Scientist: The target is a HIT family protein with this sequence: MSEFELDSRLATDSVLVAEGPLSQVRLMNDERYPWLILVPRLSGVTEWIDLDGEQQDKLRTELNRACKALKGTDGVEKINIGSLGNIVRQLHFHVIGRHVGDPAWPGPVWGQGQAHRFDPEVLAERVALWKERLGYSPQP

The starting binder is a nanobody: EVQLVESGGGVVQPGGSLRLSCVASRIRYSSNILAWYRQTPGNQRDWLATITRRGETNYADSVKGRFTVSRDNAKNTVYLQMNSLRPEDTALYYCRDLFFGYWGQGTLVTVSS

Predicted complex (target, then binder):
């Protein structure tokens, strides 16, 4: 844990929402989609298969919770899950709510258009909203 | 918490134009994405157009070039300008907040001679 360091691009492009058993749950700073990312707090991990069975179980549970939080948003019609890592090698999973007519529909969101950052006040509201929907314990 | 109220529907002849409005009330948060849908009897609601908070738009092929969506964030209002209307555009028109999933009650558009 003390050796874990979030990749600088992930830190720049997202904000912390909650801490799960294994991962940071972060909100992508792109108002075009309800877009969460899960970043296992593990040094040197780049692939799903680098995780041991207990770590994979924790991540699966965190992914399920993110999906349930997204599906609880009545506007979300589909969920996309993916792990790319071609540019940001640190292991992270995207969990993205999709609907007909969203900017990239029906294609994947990666590489499509430009991110539209939230206004800071709106971002804070969205972070609070996602923290509540994810249901992890508040951090002191 | 958010209520959406559509207005501006009515009867218009083919080739005519109509402008719909959707006002979001009791909103404490700006909506990220608002959309227009329409529904004919016995059918599902069809997506027509989407507009983001920054004004980027996306359109269904059936209305592209004829319909224009716009918004005024200061008034919490989104508009649908409908031009070159056809009888098949006759429907109940809804606006929707795509993040929260709220629907308005709809406004009726009838295109007939």

Numbering runs sequentially along each chain, with no antibody scheme. Where do they meet?

Colleague: All structures and outcomes here are model predictions, not experimental findings. The nanobody's CDR1 and CDR3 loops meet a target helix carrying Val122, Glu125, Arg126, Leu129 and Trp130. CDR2 reaches target Glu31 and His116 and, with the framework, covers the target loop around Gly101.

Scientist: What does the first trial, Asn32Leu in CDR1, do?

Colleague: It is predicted to stabilize the complex and becomes the current lead. Asparagine hydrogen-bonds to target Arg126, whereas leucine rests against that residue, Phe118 and Val122. Covering this largely nonpolar patch seems to be worth more than the polar bond.

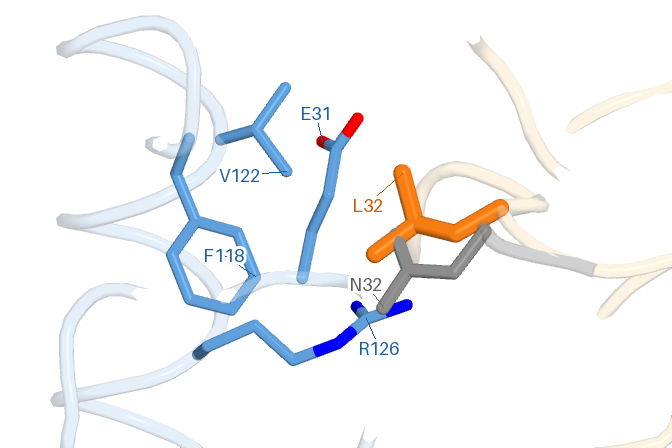
Asn32Leu, with the old side chain gray, the new one orange, and target Glu31, Phe118, Val122 and Arg126 blue. Here and below, any dashes link polar atoms that lie close in one sampled model; the description keeps to bonds found in a majority of the models.

Scientist: And Leu32Ile at the same position?

Colleague: The two are about level by the score, so leucine stays. Isoleucine touches the same target residues plus Glu31, which suggests that the patch accepts either shape of hydrophobic side chain.

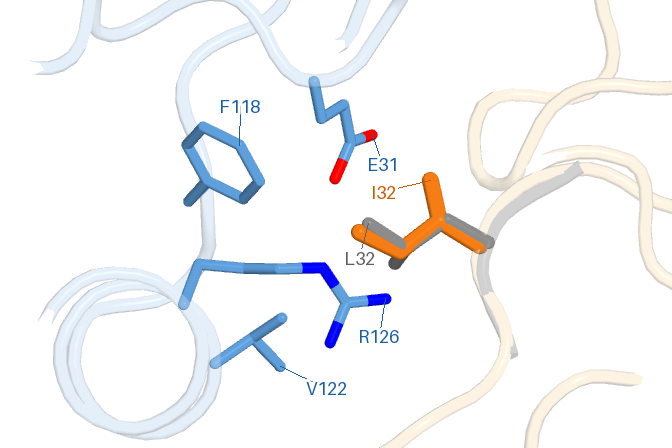
Leu32Ile beside target Glu31, Phe118, Val122 and Arg126.

Scientist: How does Tyr29Val, also in CDR1, fare?

Colleague: It is far inferior by the score. Tyrosine lies against Glu125 and Leu129 on the target helix. The valine variant cannot be placed reliably, so it is only an inference that the smaller side chain removes an important support.

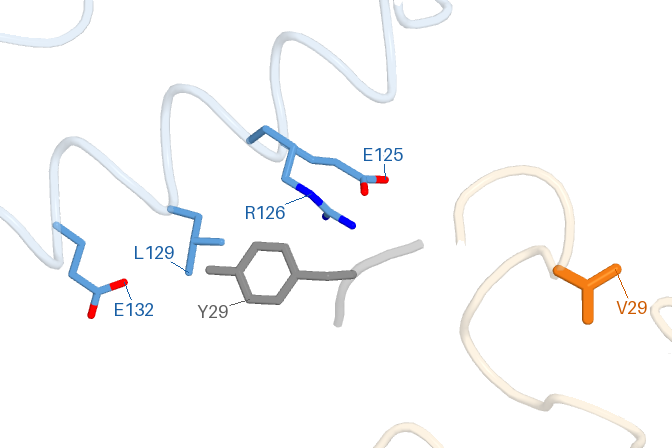
Tyr29Val laid onto the earlier design's pose, with target Glu125, Arg126, Leu129 and Glu132.

Scientist: What about Phe99Trp in CDR3?

Colleague: That swap is predicted to destabilize the complex. Phenylalanine contacts target Pro34, Thr73, Leu129 and Trp130, and its backbone bonds to that of Gly75. Tryptophan keeps Pro34 and Trp130 but shifts to target Tyr33, Phe118 and Arg126, bonding to the Glu31 backbone. Those contacts don't explain the decline, though the larger ring may fit awkwardly.

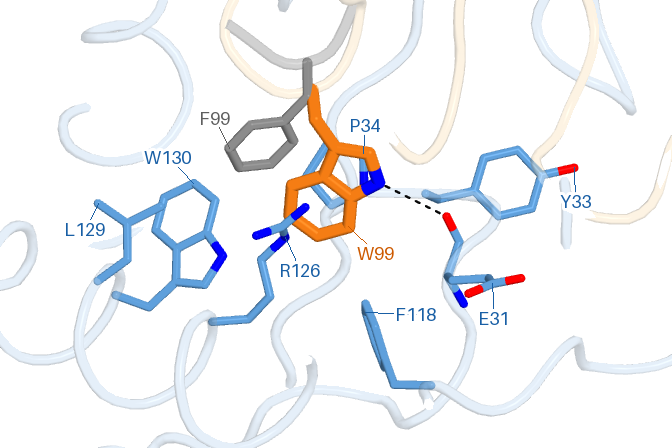
Phe99Trp among target Glu31, Tyr33, Pro34, Phe118, Arg126, Leu129 and Trp130.

Scientist: And Phe99Ile?

Colleague: It is inferior to the current lead by the score. Isoleucine only grazes target Glu31, Pro34, Thr73 and Gly75, and the contacts with Leu129 and Trp130 disappear. It probably lacks the reach and flat surface of a ring.

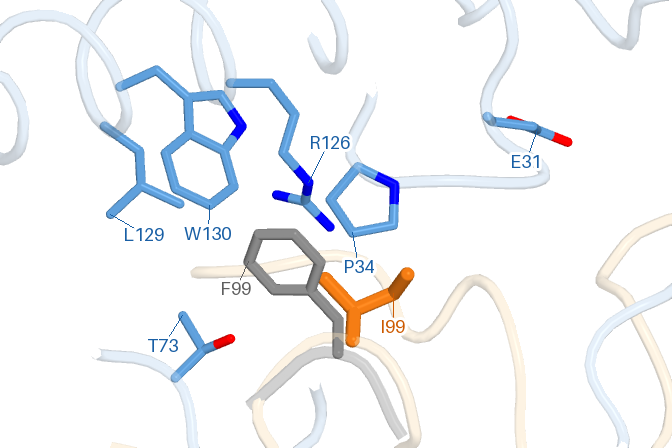
Phe99Ile with target Glu31, Pro34, Thr73, Arg126, Leu129 and Trp130.

Scientist: What happens with Thr50Leu in CDR2?

Colleague: It is predicted to destabilize the complex greatly. Threonine sits against target Gly101 and hydrogen-bonds to its backbone. Leucine still touches Gly101 but has no hydroxyl for that bond, and binder Leu32, Ile33 and Arg53 lose some packing. Such a close approach to the target backbone seems to call for a small polar residue.

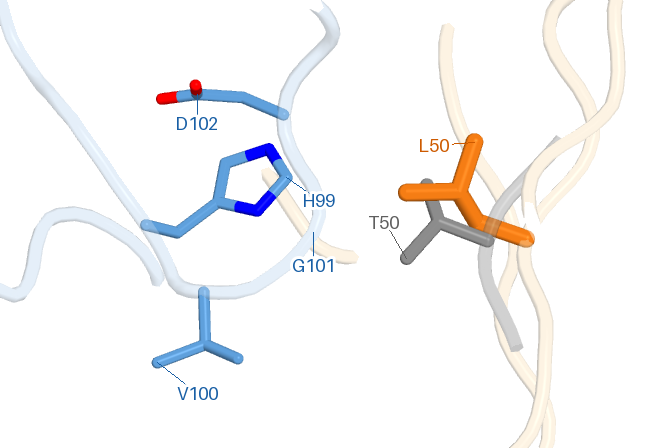
Thr50Leu beside target His99, Val100, Gly101 and Asp102.

Scientist: How does Phe99Tyr compare?

Colleague: It is superior by the score and joins Leu32 in the current lead. The ring keeps target Pro34 and Trp130, trades Thr73, Gly75 and Leu129 for Tyr33, Phe118 and Arg126, and gains a hydrogen bond to Trp130. Tryptophan reaches the same neighbors without that bond, so the hydroxyl on a smaller ring may be what matters. Elsewhere, binder Tyr37 gains a bond to target Glu77, while binder Asn58 loses one to target Asp102.

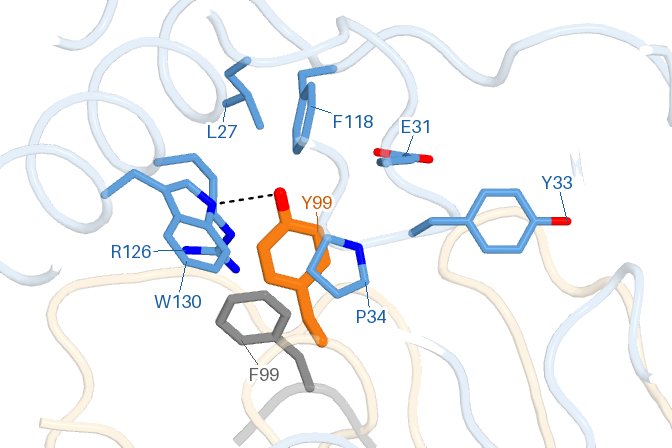
Phe99Tyr among target Leu27, Glu31, Tyr33, Pro34, Phe118, Arg126 and Trp130.

Scientist: What does Tyr29Val do in this new background?

Colleague: Again it is far inferior by the score. Tyrosine now leans on target Arg126 and Leu129, and the valine variant once more has no trustworthy placement. Binder Tyr99 apparently cannot make up for the missing ring.

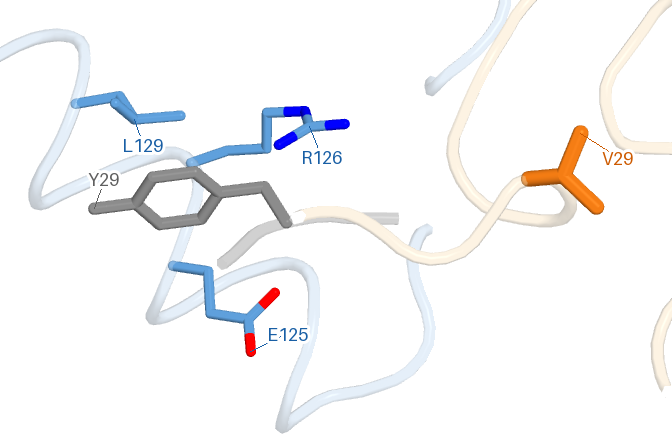
Tyr29Val superimposed on the earlier design's pose, with target Glu125, Arg126 and Leu129.

Scientist: And the trial of Leu34Met in CDR1?

Colleague: It is predicted to stabilize the complex, so the current lead now carries Leu32, Met34 and Tyr99. Neither leucine nor methionine keeps steady contact with the target, although binder Thr52 newly meets target His116. Flexible methionine might adjust the nanobody's internal packing, but the contacts leave the cause open.

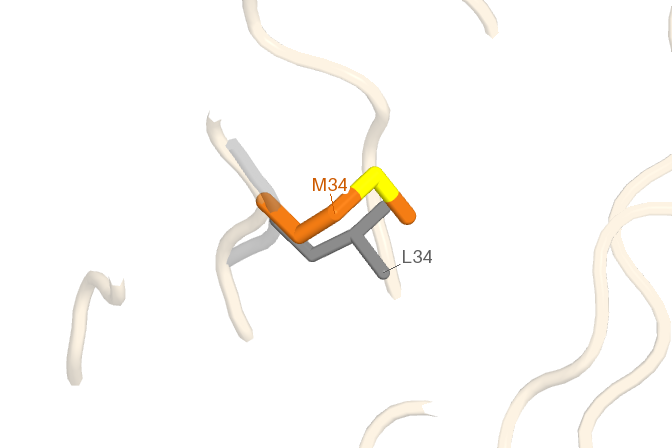
Leu34Met, with no target residue close enough to draw.

Scientist: What about its neighbor, Ile33Val?

Colleague: By the score, it is inferior. Isoleucine rests on target Pro103, while valine, one carbon smaller, merely brushes target Glu31 and Arg32. The extra length probably helps it reach the proline ring.

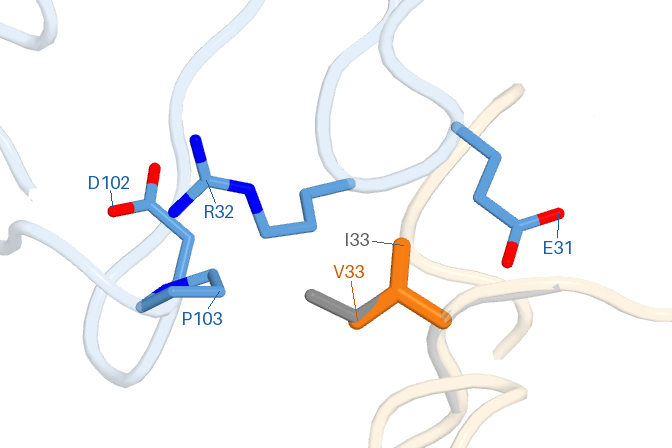
Ile33Val with target Glu31, Arg32, Asp102 and Pro103.

Scientist: How does Leu98Thr in CDR3 turn out?

Colleague: It is predicted to destabilize the complex. Leucine lies against target His99 and bonds to it through the binder backbone. Threonine also touches His99, bonding through its side chain instead, but binder Tyr37 loses target Glu77 and binder Thr52 loses target His116. Leucine's shape may help seat the wider interface.

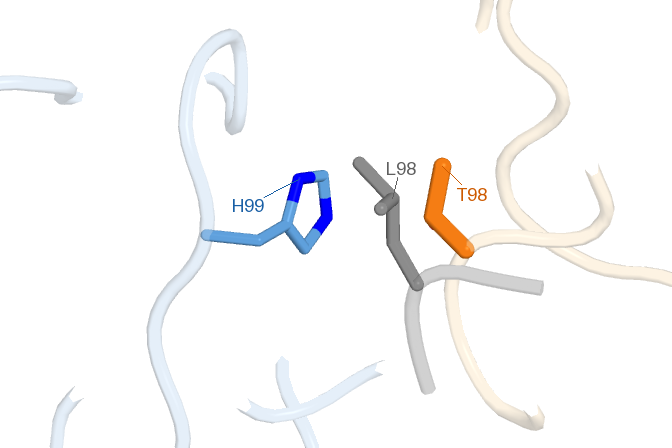
Leu98Thr beside target His99.

Scientist: What if Tyr99Phe restores the original residue?

Colleague: The result is far inferior by the score. Phenylalanine returns to its earlier arrangement by target Thr73, Gly75 and Leu129, and the hydrogen bond to Trp130 is gone. Binder Ile33 also loses target Pro103, and binder Tyr37 loses target Glu77. Since only a hydroxyl is removed, this supports the idea that it positions the ring and the surrounding interface.

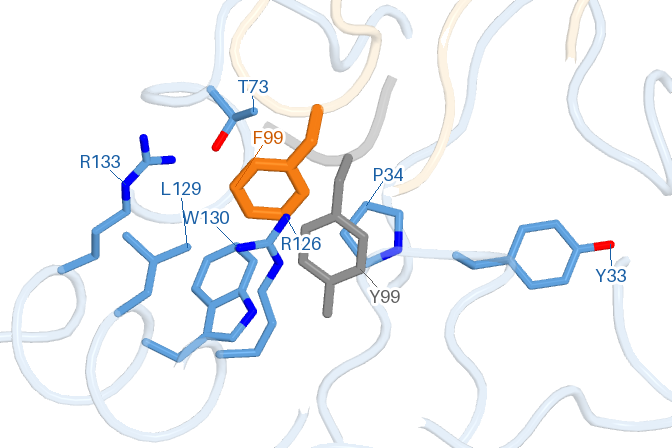
Tyr99Phe among target Tyr33, Pro34, Thr73, Arg126, Leu129, Trp130 and Arg133.

Scientist: And Tyr29Ile?

Colleague: It is predicted to destabilize the complex severely. Where tyrosine covers target Arg126 and Leu129, isoleucine finds no lasting contact. Binder Ser30 also loses its hold on target Val122 and Glu125. As with valine, a short branched side chain seems unable to brace CDR1 against the helix.

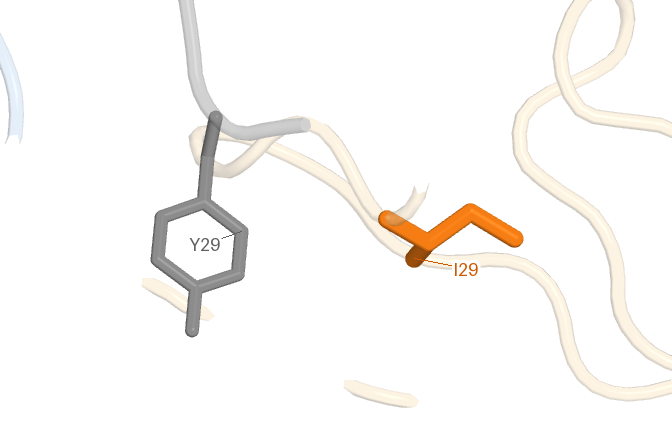
Tyr29Ile, with the old binder laid onto the new pose and no target residue near enough to draw.

Scientist: What does Ile33Phe give?

Colleague: A design far inferior by the score. Phenylalanine loses target Pro103 without finding a steady replacement, and binder Trp47 comes away from target Val100 and Gly101. Taken with valine, this suggests a narrow size preference, with a ring too bulky to fit.

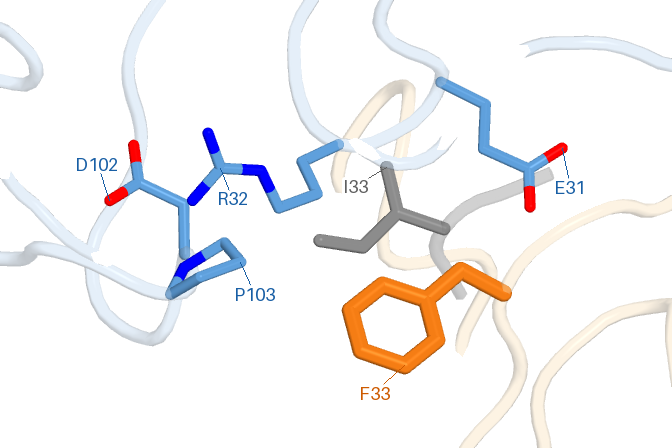
Ile33Phe with target Glu31, Arg32, Asp102 and Pro103.

Scientist: How about Leu98Ile?

Colleague: This swap is predicted to destabilize the complex greatly. Isoleucine touches target His99 and Gly75 but lacks leucine's backbone bond to His99. Binder Ile33 and Tyr37 also lose target Pro103 and Glu77, respectively. Isoleucine and threonine both branch right next to the backbone, which may distort this part of CDR3.

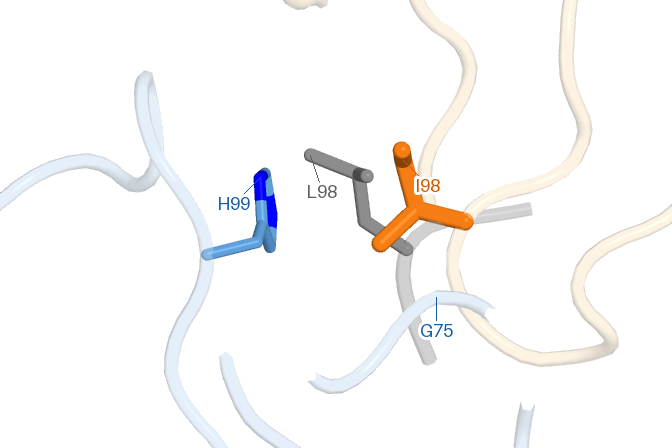
Leu98Ile beside target Gly75 and His99.

Scientist: What comes of Tyr102Asp in CDR3?

Colleague: Predicted stability is about unchanged, and the current lead keeps tyrosine. Its hydrogen bond to target Arg133 gives way to a negative charge near target Asp74, which is also negative. A new salt bridge between binder Arg26 and target Glu132 may offset that cost.

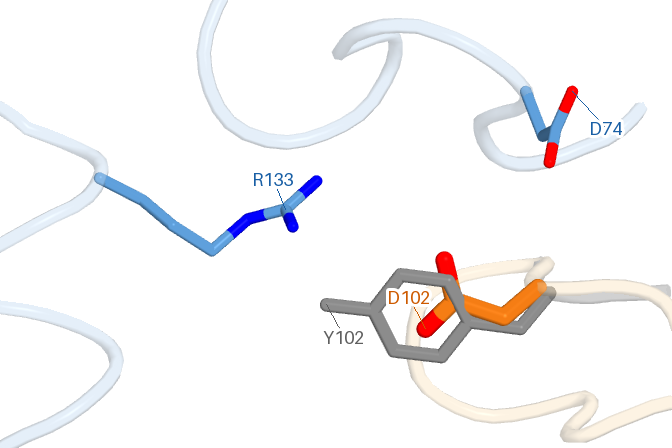
Tyr102Asp with target Asp74 and Arg133.

Scientist: And Arg26Leu in CDR1?

Colleague: It is roughly equal by the score, so arginine stays. Arginine only skims target Leu129, and leucine has no persistent contact, so this position seems to contribute little in the current lead.

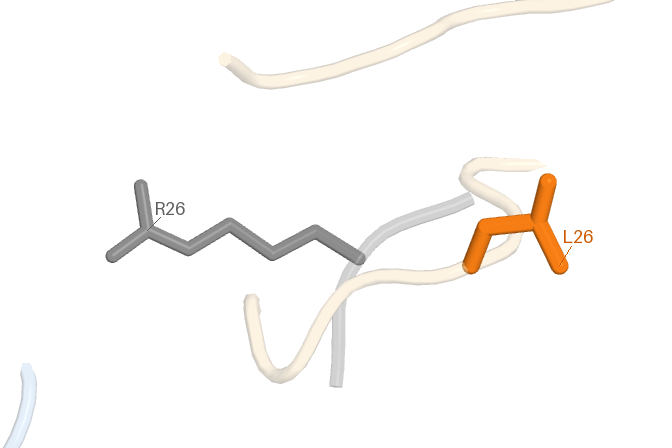
Arg26Leu, with the old binder laid onto the new pose and no target residue within drawing range.

Scientist: Which design is best overall?

Colleague: The one carrying Asn32Leu, Leu34Met and Phe99Tyr. It is far superior to the start by the score, and its interface is predicted with confidence. Its sequence is: EVQLVESGGGVVQPGGSLRLSCVASRIRYSSLIMAWYRQTPGNQRDWLATITRRGETNYADSVKGRFTVSRDNAKNTVYLQMNSLRPEDTALYYCRDLYFGYWGQGTLVTVSS

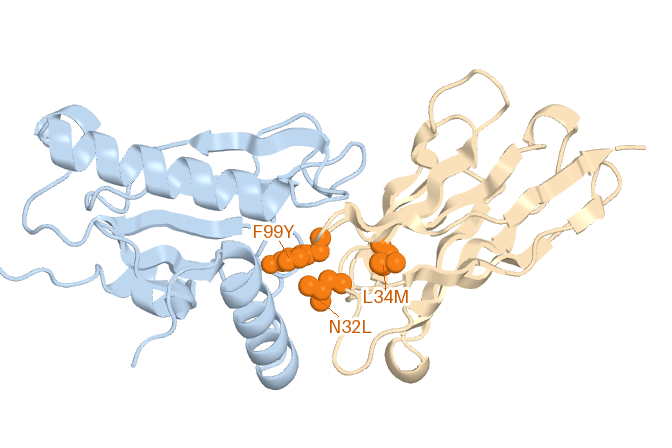
The final complex, with the target pale blue, the binder pale orange, and the side chains changed by Asn32Leu, Leu34Met and Phe99Tyr as orange spheres.

Scientist: So what does this target want from a binder?

Colleague: The predictions favor tyrosine at binder position 99, nestled among target Tyr33, Pro34 and Arg126 and hydrogen-bonded to Trp130. Phenylalanine, tryptophan and isoleucine all fall short there. Along the target helix, they favor tyrosine at binder position 29, and leucine or isoleucine at 32 to cover the patch by target Phe118.

Against the target loop from His99 to Pro103, they favor a close fit from binder Ile33, Thr50 and Leu98. Binder Met34 helps, apparently indirectly, while positions 26 and 102 each tolerate the one swap tried. In the binder, the predictions argue against short branched residues at 29, shrinking or enlarging 33, replacing the small polar residue at 50 with a larger nonpolar one, and branching next to the backbone at 98.